Replacements in a minibinder against a Trm112 family protein

The target was a Trm112 family protein from Planctomycetota.

Target sequence: MPINLQPYAQLLVCPACRSRLIVDGPSFVCSSDSCRLRYAVKDDIPVMLSDEAQPVAPDAWVAIVQQATANHS

Starting minibinder sequence: SRSKLSKKELKERMKQAIDLLKDMTGVDVNVEAFEEADEDDDDFIDAFKELMEEFAKKSKKNKKTIDTIIKNIYDSLLN

In silico complex, binder last:
């Protein structure tokens, strides 16, 4: 059963820029367009390390943000 | 985030952080001092910091990752 990551997103911030985090599948994505970093979860523990983060391509990042806000439409 | 949390809201967010760290680490901590601390005297903040130190000390698995999460929580809630 996948772990619920929403409580982590409500508590933690992007370690690179301190913006809010968005849950995207089994990971967290920074909500800042100027940052666009993804943070993995390993052993059910968020890896909140900017030097281990993976960049998100701009088009993919826009899709992630739009999906995260889709419940408002 | 909203950086101007009331002390009541801050204490509630700290309780959430404690609960998440218990789940991540499997470390059982005594929250009584934190829960009973007076919100107006910042005593709960000192109790919270003591709990964070206990999580860091007693977490054997994934220690580096747990240390970064504790630092992240401090950055989120106290800075």
């Amino acid at each position: 059963m996948p772990i619920n990551l929403q409580p982590y997103a409500q508590l933690l911030v992007c370690p690179a820029c301190r913006s809010r985090l968005i849950v995207d599948g089994p990971s967290f994505v920074c909500s800042s367009d100027s940052c666009r970093l993804r943070y993995a979860v390993k052993d059910d523990i968020p890896v909140m390390l900017s030097d281990e983060a993976q960049p998100v391509a701009p088009d993919a990042w826009v899709a992630i943000v739009q999906q995260a806000t889709a419940n408002h439409s | 985030s909203r950086s101007k949390l009331s002390k009541k809201e801050l204490k509630e967010r700290m309780k959430q952080a404690i609960d998440l760290l218990k789940d991540m680490t499997g470390v059982d901590v005594n929250v009584e001092a934190f829960e009973e601390a007076d919100e107006d005297d910042d005593d709960f903040i000192d109790a919270f910091k003591e709990l964070m130190e206990e999580f860091a000390k007693k977490s054997k698995k994934n220690k580096k990752t747990i240390d970064t999460i504790i630092k992240n929580i401090y950055d989120s809630l106290l800075n």

All structures and binding outcomes described here were predicted by computation rather than measured.

Trial 1 made the replacements N72Q and L77I in helix 4 of the binder, and the variant was predicted to bind far more weakly than the starting design. Q72 kept the hydrogen bond to the backbone of target V13 and still lay against L12, but lost the packing on V13. I77 only grazed target L11, on which leucine had rested. Contacts also shifted at binder R13, A17 and T65, suggesting a wider change in fit that could not be assigned to either replacement. The starting sequence remained the working design.

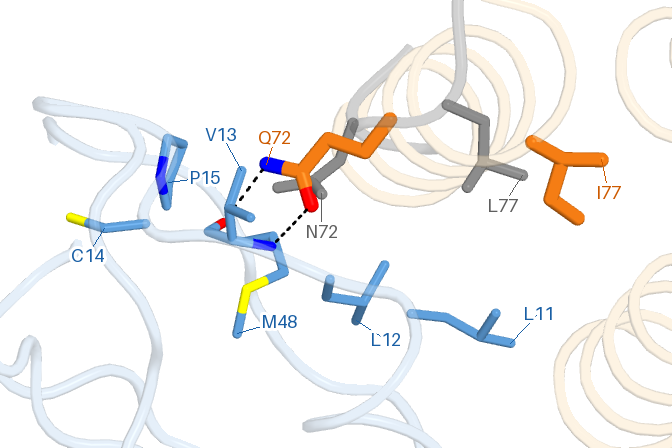
N72Q and L77I near target L11, L12 and V13, with old side chains in gray, new ones in orange and target residues in blue. Each close-up shows one of several predicted models, with close polar atoms joined by dashes; some don't hold up in repeat predictions, and the text doesn't count them.

Trial 2 introduced T65R and D75T, both in helix 4. This pair was predicted to bind more tightly and became the working design. Where T65 had touched only target I45, the longer arginine also reached K42 and V47 and formed a salt bridge with D43, although its charge lay close to that of K42. T75 packed against target R18, replacing a backbone hydrogen bond. The broader reach at position 65 was a plausible source of the gain, but neither replacement was tested alone.

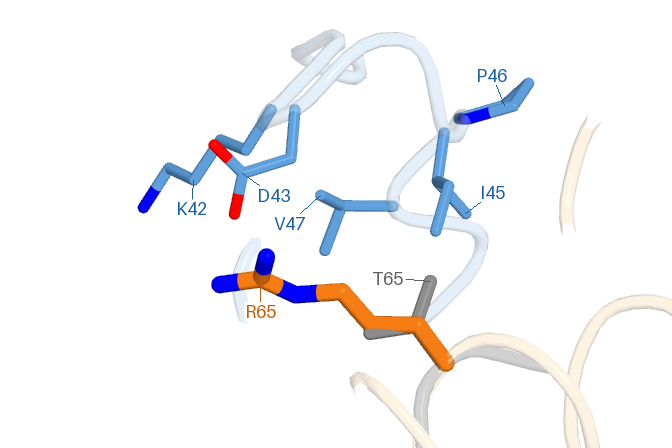
T65R beside target K42, D43, I45 and V47.

In trial 3, T68A in helix 4 gave a design predicted to bind more tightly still. Alanine preserved the contact with target L49, while binder K64 newly packed on L49 and formed a salt bridge with target E52. The smaller, helix-favoring residue may have let this turn of the helix settle against the target. A68 joined R65 and T75 in the working design.

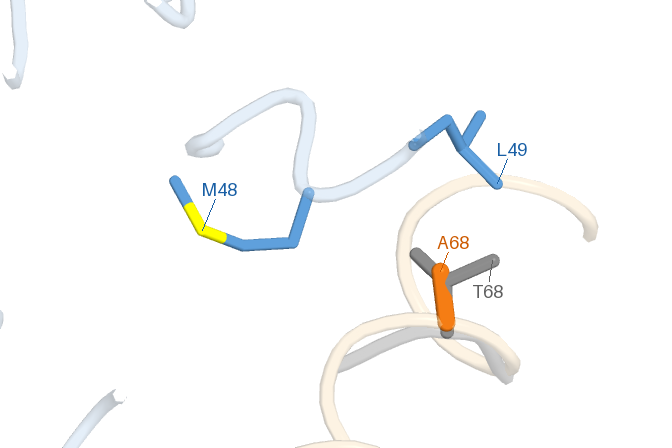
T68A next to target M48 and L49.

Trial 4 combined S3K, in the N-terminal loop, with S76N in helix 4; predicted binding was weaker, and both were dropped. Position 3 had no lasting contact with the target in either form. N76, like serine, hydrogen-bonded to the backbone of target L11 and packed on V13. However, binder I73 and L77 lost contact with L11 as R13 and Q16 gained it, so the larger asparagine may have displaced the end of the helix.

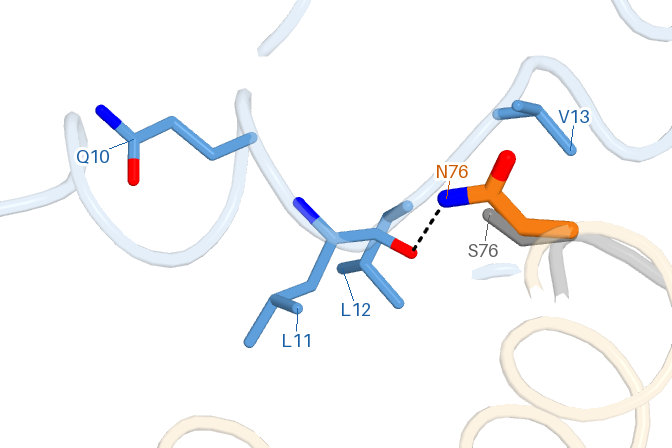
S76N with target L11, L12 and V13.

The replacement in trial 5 was K61R, in the loop before helix 4, and it left predicted binding about the same. Lysine had made no persistent contact, and arginine merely brushed target D43. Exchanging one long, positive side chain for another at the edge of the interface appeared to matter little, and K61 was retained.

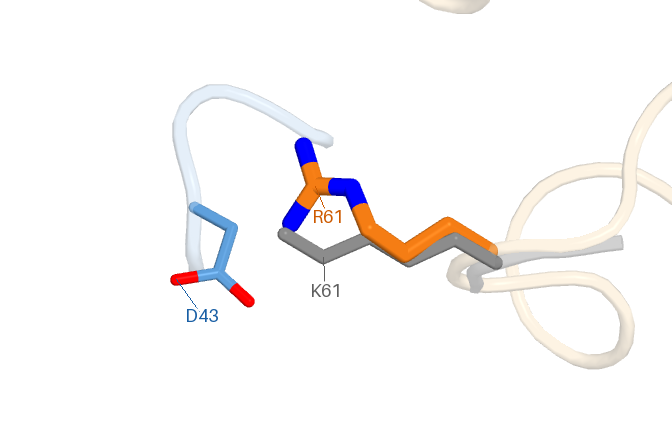
K61R near target D43.

Trial 6 paired K61R with M24L in helix 1. The variant was predicted to bind about as tightly as the working design and was not adopted. L24 lay against target Y8 and I45, as methionine had, and R61 formed no stable contact. Binder A17, I73 and L77 lost their packing on target L11 while Q16 gained some, which indicated that such a rearrangement did not always carry a predicted cost.

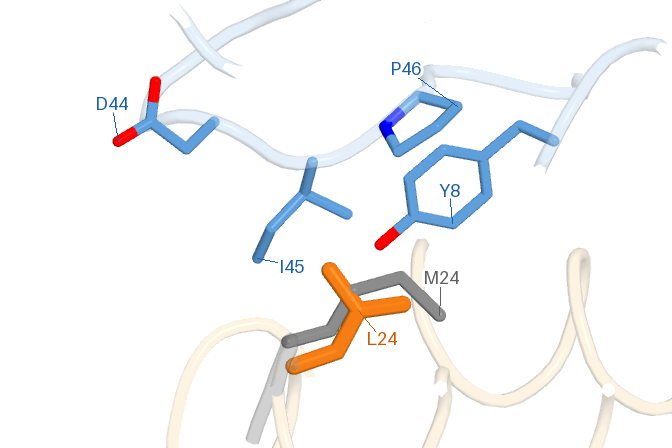
M24L beside target Y8 and I45.

T75L, in helix 4, was tested in trial 7 and made no appreciable difference to predicted binding. Threonine had packed against target R18, whereas leucine made only a glancing contact. A larger nonpolar side chain apparently had little to gain beside this charged residue, and T75 stayed.

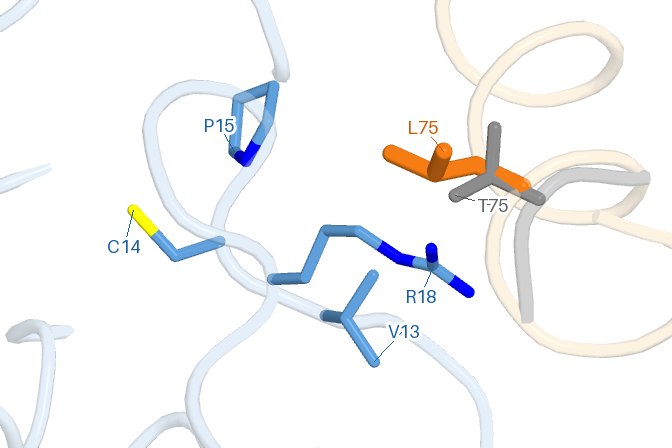
T75L near target P15 and R18.

Trial 8 examined M24L alone, and predicted binding was again essentially unchanged. Leucine in helix 1 reproduced the packing of methionine on target Y8 and I45, this time without shifts elsewhere. The two nonpolar side chains are similar in size and seemed interchangeable on this greasy surface. The working design kept M24.

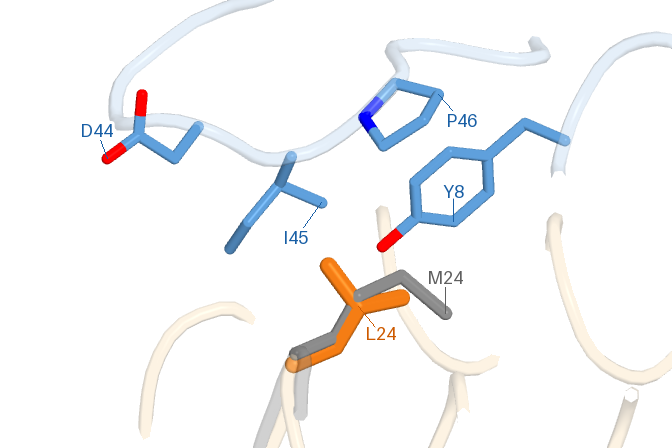
M24L with target Y8, I45 and P46.

Trial 9 made two replacements in helix 4, I69L and L77I, yielding a variant predicted to bind far more weakly. L69 kept the contact with target P46 and added L12, but I77 no longer held contact with target L11. Binder A17 and I73 also left L11, and L20 left target P7; new contacts from Q16, M24 and N72 did not compensate. L77I had also been present in trial 1, which cast suspicion on a beta-branched residue at this position, although it was never isolated. Both replacements were discarded.

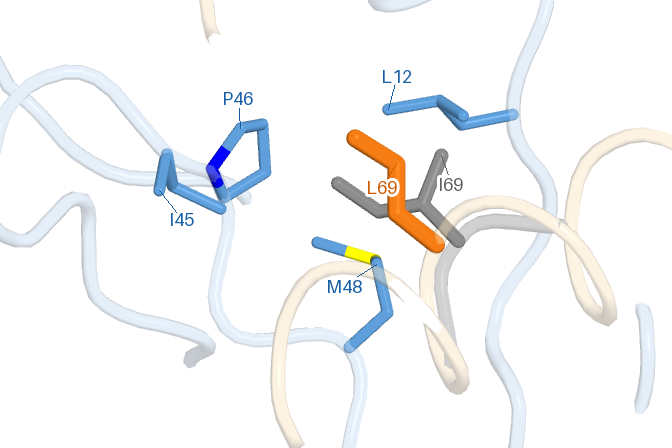
I69L near target L12, I45 and P46.

In trial 10, N62D in the loop before helix 4 was combined with R65L in the helix, with little change in predicted binding. D62 gave up the packing on target I45 and barely reached K42, while binder K61 picked up contact with I45. L65 lay against target K42, I45 and V47, shedding both the salt bridge with D43 and the like-charge pairing with K42. Packing may therefore have mattered more than charge at position 65, although N62D could have masked an effect. Neither was carried forward.

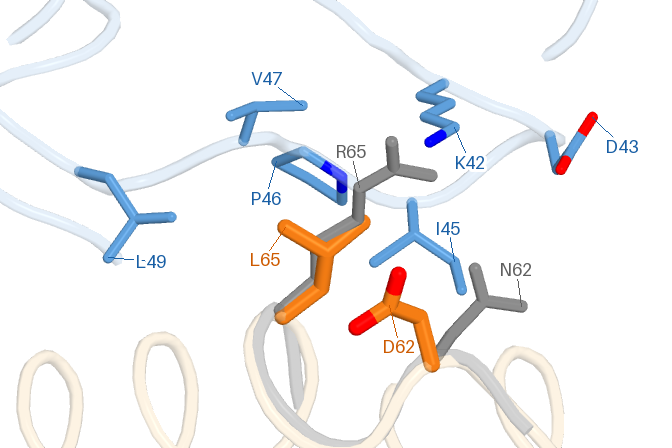
R65L and N62D beside target K42, D43, I45 and V47.

Trial 11 placed L20Y in helix 1, and the model predicted weaker binding. Tyrosine touched the same target residues as leucine, namely P7, Y8 and L11, and binder M24 gained a contact with target P46. These contacts did not explain the decline, though a rigid ring with a polar hydroxyl may have fitted this nonpolar patch less well. L20 was kept.

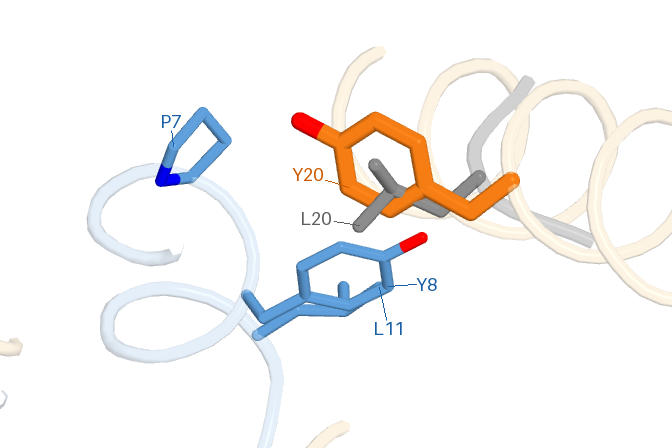
L20Y against target P7, Y8 and L11.

R65M and N72P, both in helix 4, made up trial 12. The variant was predicted to bind far more weakly and was set aside. It could not be placed on the target with confidence, so no new contacts could be described. Proline tends to break helices and lacks the amide side chain with which N72 had engaged target L12 and V13. It was the likelier cause, since another nonpolar residue had been tolerated at position 65 in trial 10.

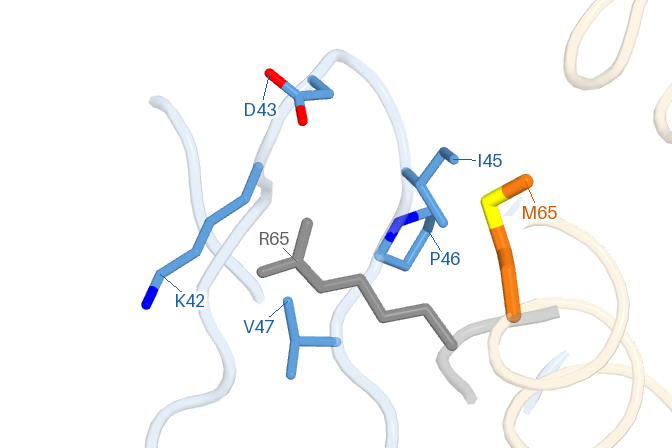
R65M laid onto the working design's pose, near target K42, D43, I45 and V47.

Trial 13 tested A17G in helix 1, and the variant was predicted to bind much as before. Removing the methyl group reduced the packing on target L11 to a marginal touch. That small contact apparently contributed little, perhaps because several other binder residues surrounded L11. A17 remained in the working design.

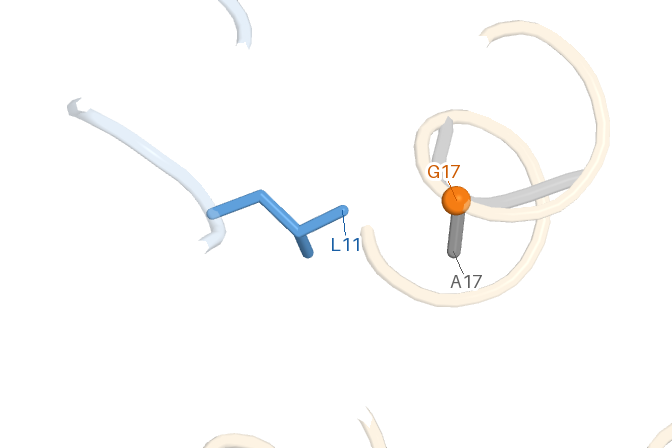
A17G next to target L11.

For trial 14, the loop replacement N62D was joined by N72F in helix 4, and much weaker binding was predicted. F72 lay on target P15 and M48 instead of L12 and V13, without the hydrogen bond to the V13 backbone. D62 only skimmed target I45. Binder K61 gained contacts with target D43 and I45, but A17 and I73 lost L11, and R65 lost its packing on K42. Because N62D had been tolerated in trial 10, the bulky ring at position 72 was the more probable cause. Neither replacement was kept.

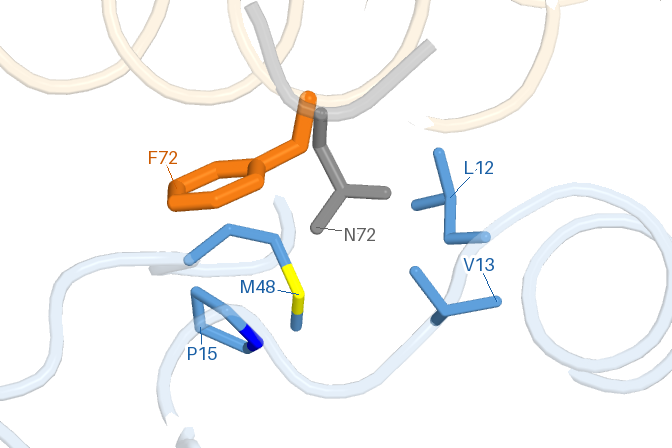
N72F among target L12, V13, P15 and M48.

Trial 15 combined A17M in helix 1 with K64R in helix 4. Predicted binding weakened, and the working design stood. R64 preserved the contacts with target L49 and E52 and added a salt bridge with D51. M17 still touched target L11, but binder I73 and L77 lost that residue, and R13 lost its hydrogen bond to the backbone of target Q10. Methionine may have crowded L11, although the two effects were not separated; the extra salt bridge did not bring a net gain.

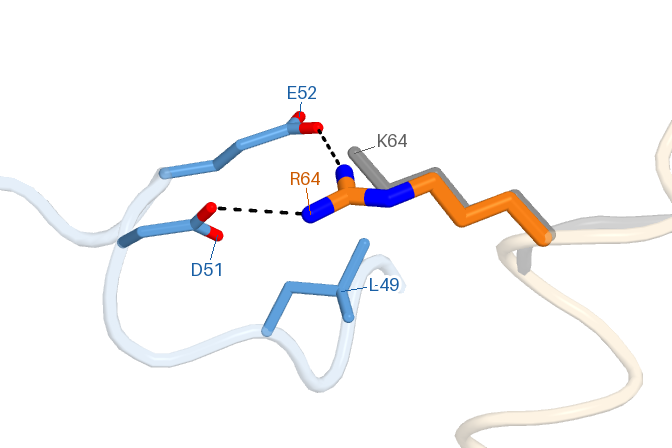
K64R beside target L49, D51 and E52.

In trial 16, R65K in helix 4 and N79D at the C-terminus together left predicted binding roughly level. K65 kept the salt bridge with target D43, packed on I45 and V47, and hydrogen-bonded to the backbone of K42. D79 formed a salt bridge with target R18, which asparagine had scarcely touched. Lysine seemed able to stand in for arginine, but the pair offered no advantage and was not adopted.

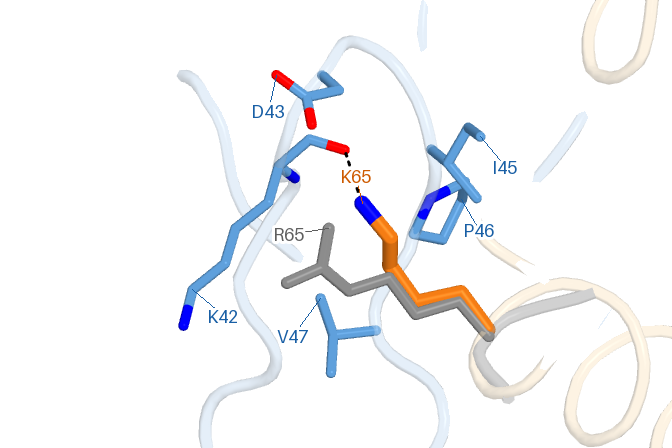
R65K with target K42, D43, I45 and V47.

Trial 17 isolated N79D, which was predicted to bind about as tightly as the working design. The salt bridge with target R18 formed again. An exposed charge pair at a flexible chain end competes with water, which may explain why it added so little. N79 was retained.

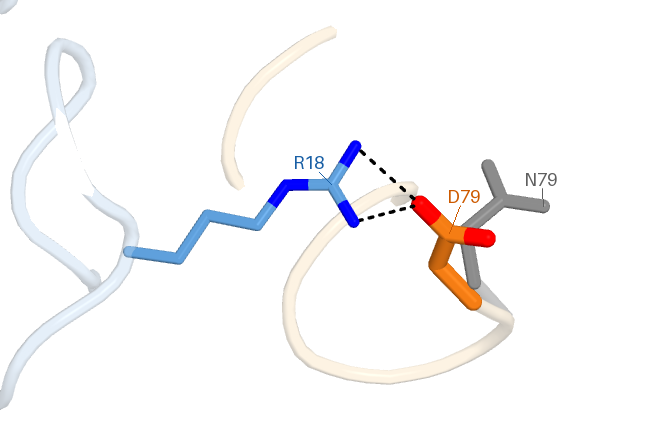
N79D near target R18.

Trial 18 made the single replacement N72L in helix 4, and the variant was predicted to bind more weakly. Like phenylalanine, leucine moved from target L12 and V13 to P15 and M48 and could not supply the hydrogen bond to the V13 backbone. Binder A17, I73 and L77 also lost contact with target L11. N72 was kept. Since glutamine had preserved the hydrogen bond in a pair that also fared poorly, both the polarity and the length of asparagine may have mattered.

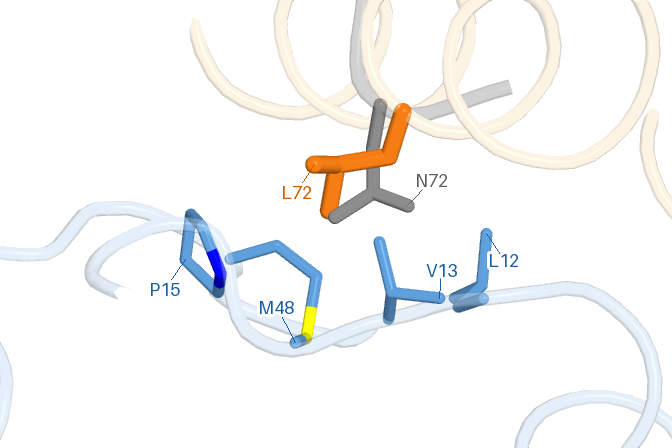
N72L near target L12, V13, P15 and M48.

With N79S in trial 19, predicted binding hardly changed. Serine at the C-terminus, like asparagine, made only faint contact with target R18. Together with the aspartate result, this suggested a position largely indifferent to the polar residues tried, and the working design was left as it was.

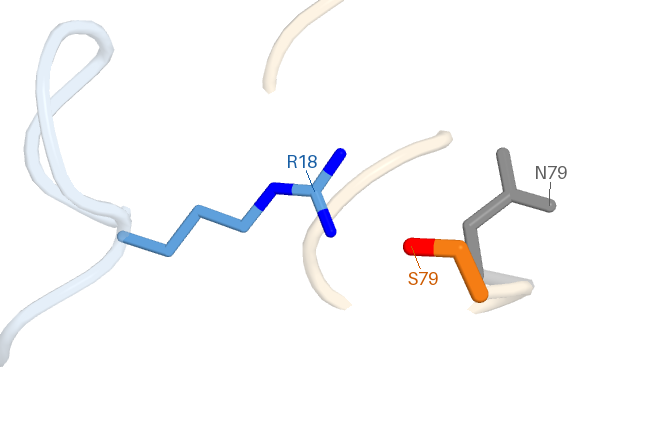
N79S beside target R18.

The best design overall was the one from trial 3, carrying T65R, T68A and D75T. It was predicted to bind more tightly than the starting design, and its interface was modelled with confidence.

Final sequence: SRSKLSKKELKERMKQAIDLLKDMTGVDVNVEAFEEADEDDDDFIDAFKELMEEFAKKSKKNKKRIDAIIKNIYTSLLN

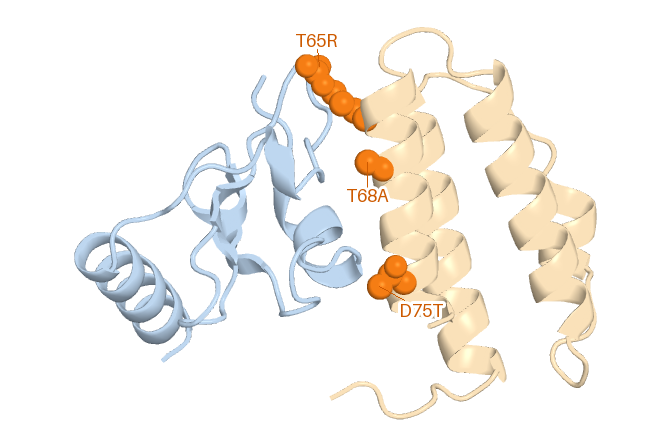
The final complex, with the target in pale blue, the binder in pale orange and the side chains that differ from the start as orange spheres.

The predictions favored a binder that covered the target's nonpolar residues with moderately sized aliphatic side chains and met its exposed backbone with compact polar ones. Binder L20, I73 and L77 gathered around target L11, methionine or leucine at position 24 covered Y8 and I45, and I66 and I69 rested on I45 and P46. N72 was the best-supported polar requirement, hydrogen-bonding to the backbone of target V13, while S76 and R13 bonded to the backbone of L11 and Q10. The predicted gains came with alanine at position 68 beside target L49, accompanied by binder K64 reaching E52, and with the pair R65 and T75. Position 65 appeared to suit a side chain long enough to reach target V47, whether charged or not.

The predictions disfavored leucine at position 72 and tyrosine at 20. Glutamine, proline or phenylalanine at 72, isoleucine at 77, leucine at 69, asparagine at 76 and methionine at 17 were also suspect, though each was seen only in a pair. Positions 61, 75 and 79 tolerated the replacements tried, and extra salt bridges at the rim of the interface brought no predicted benefit.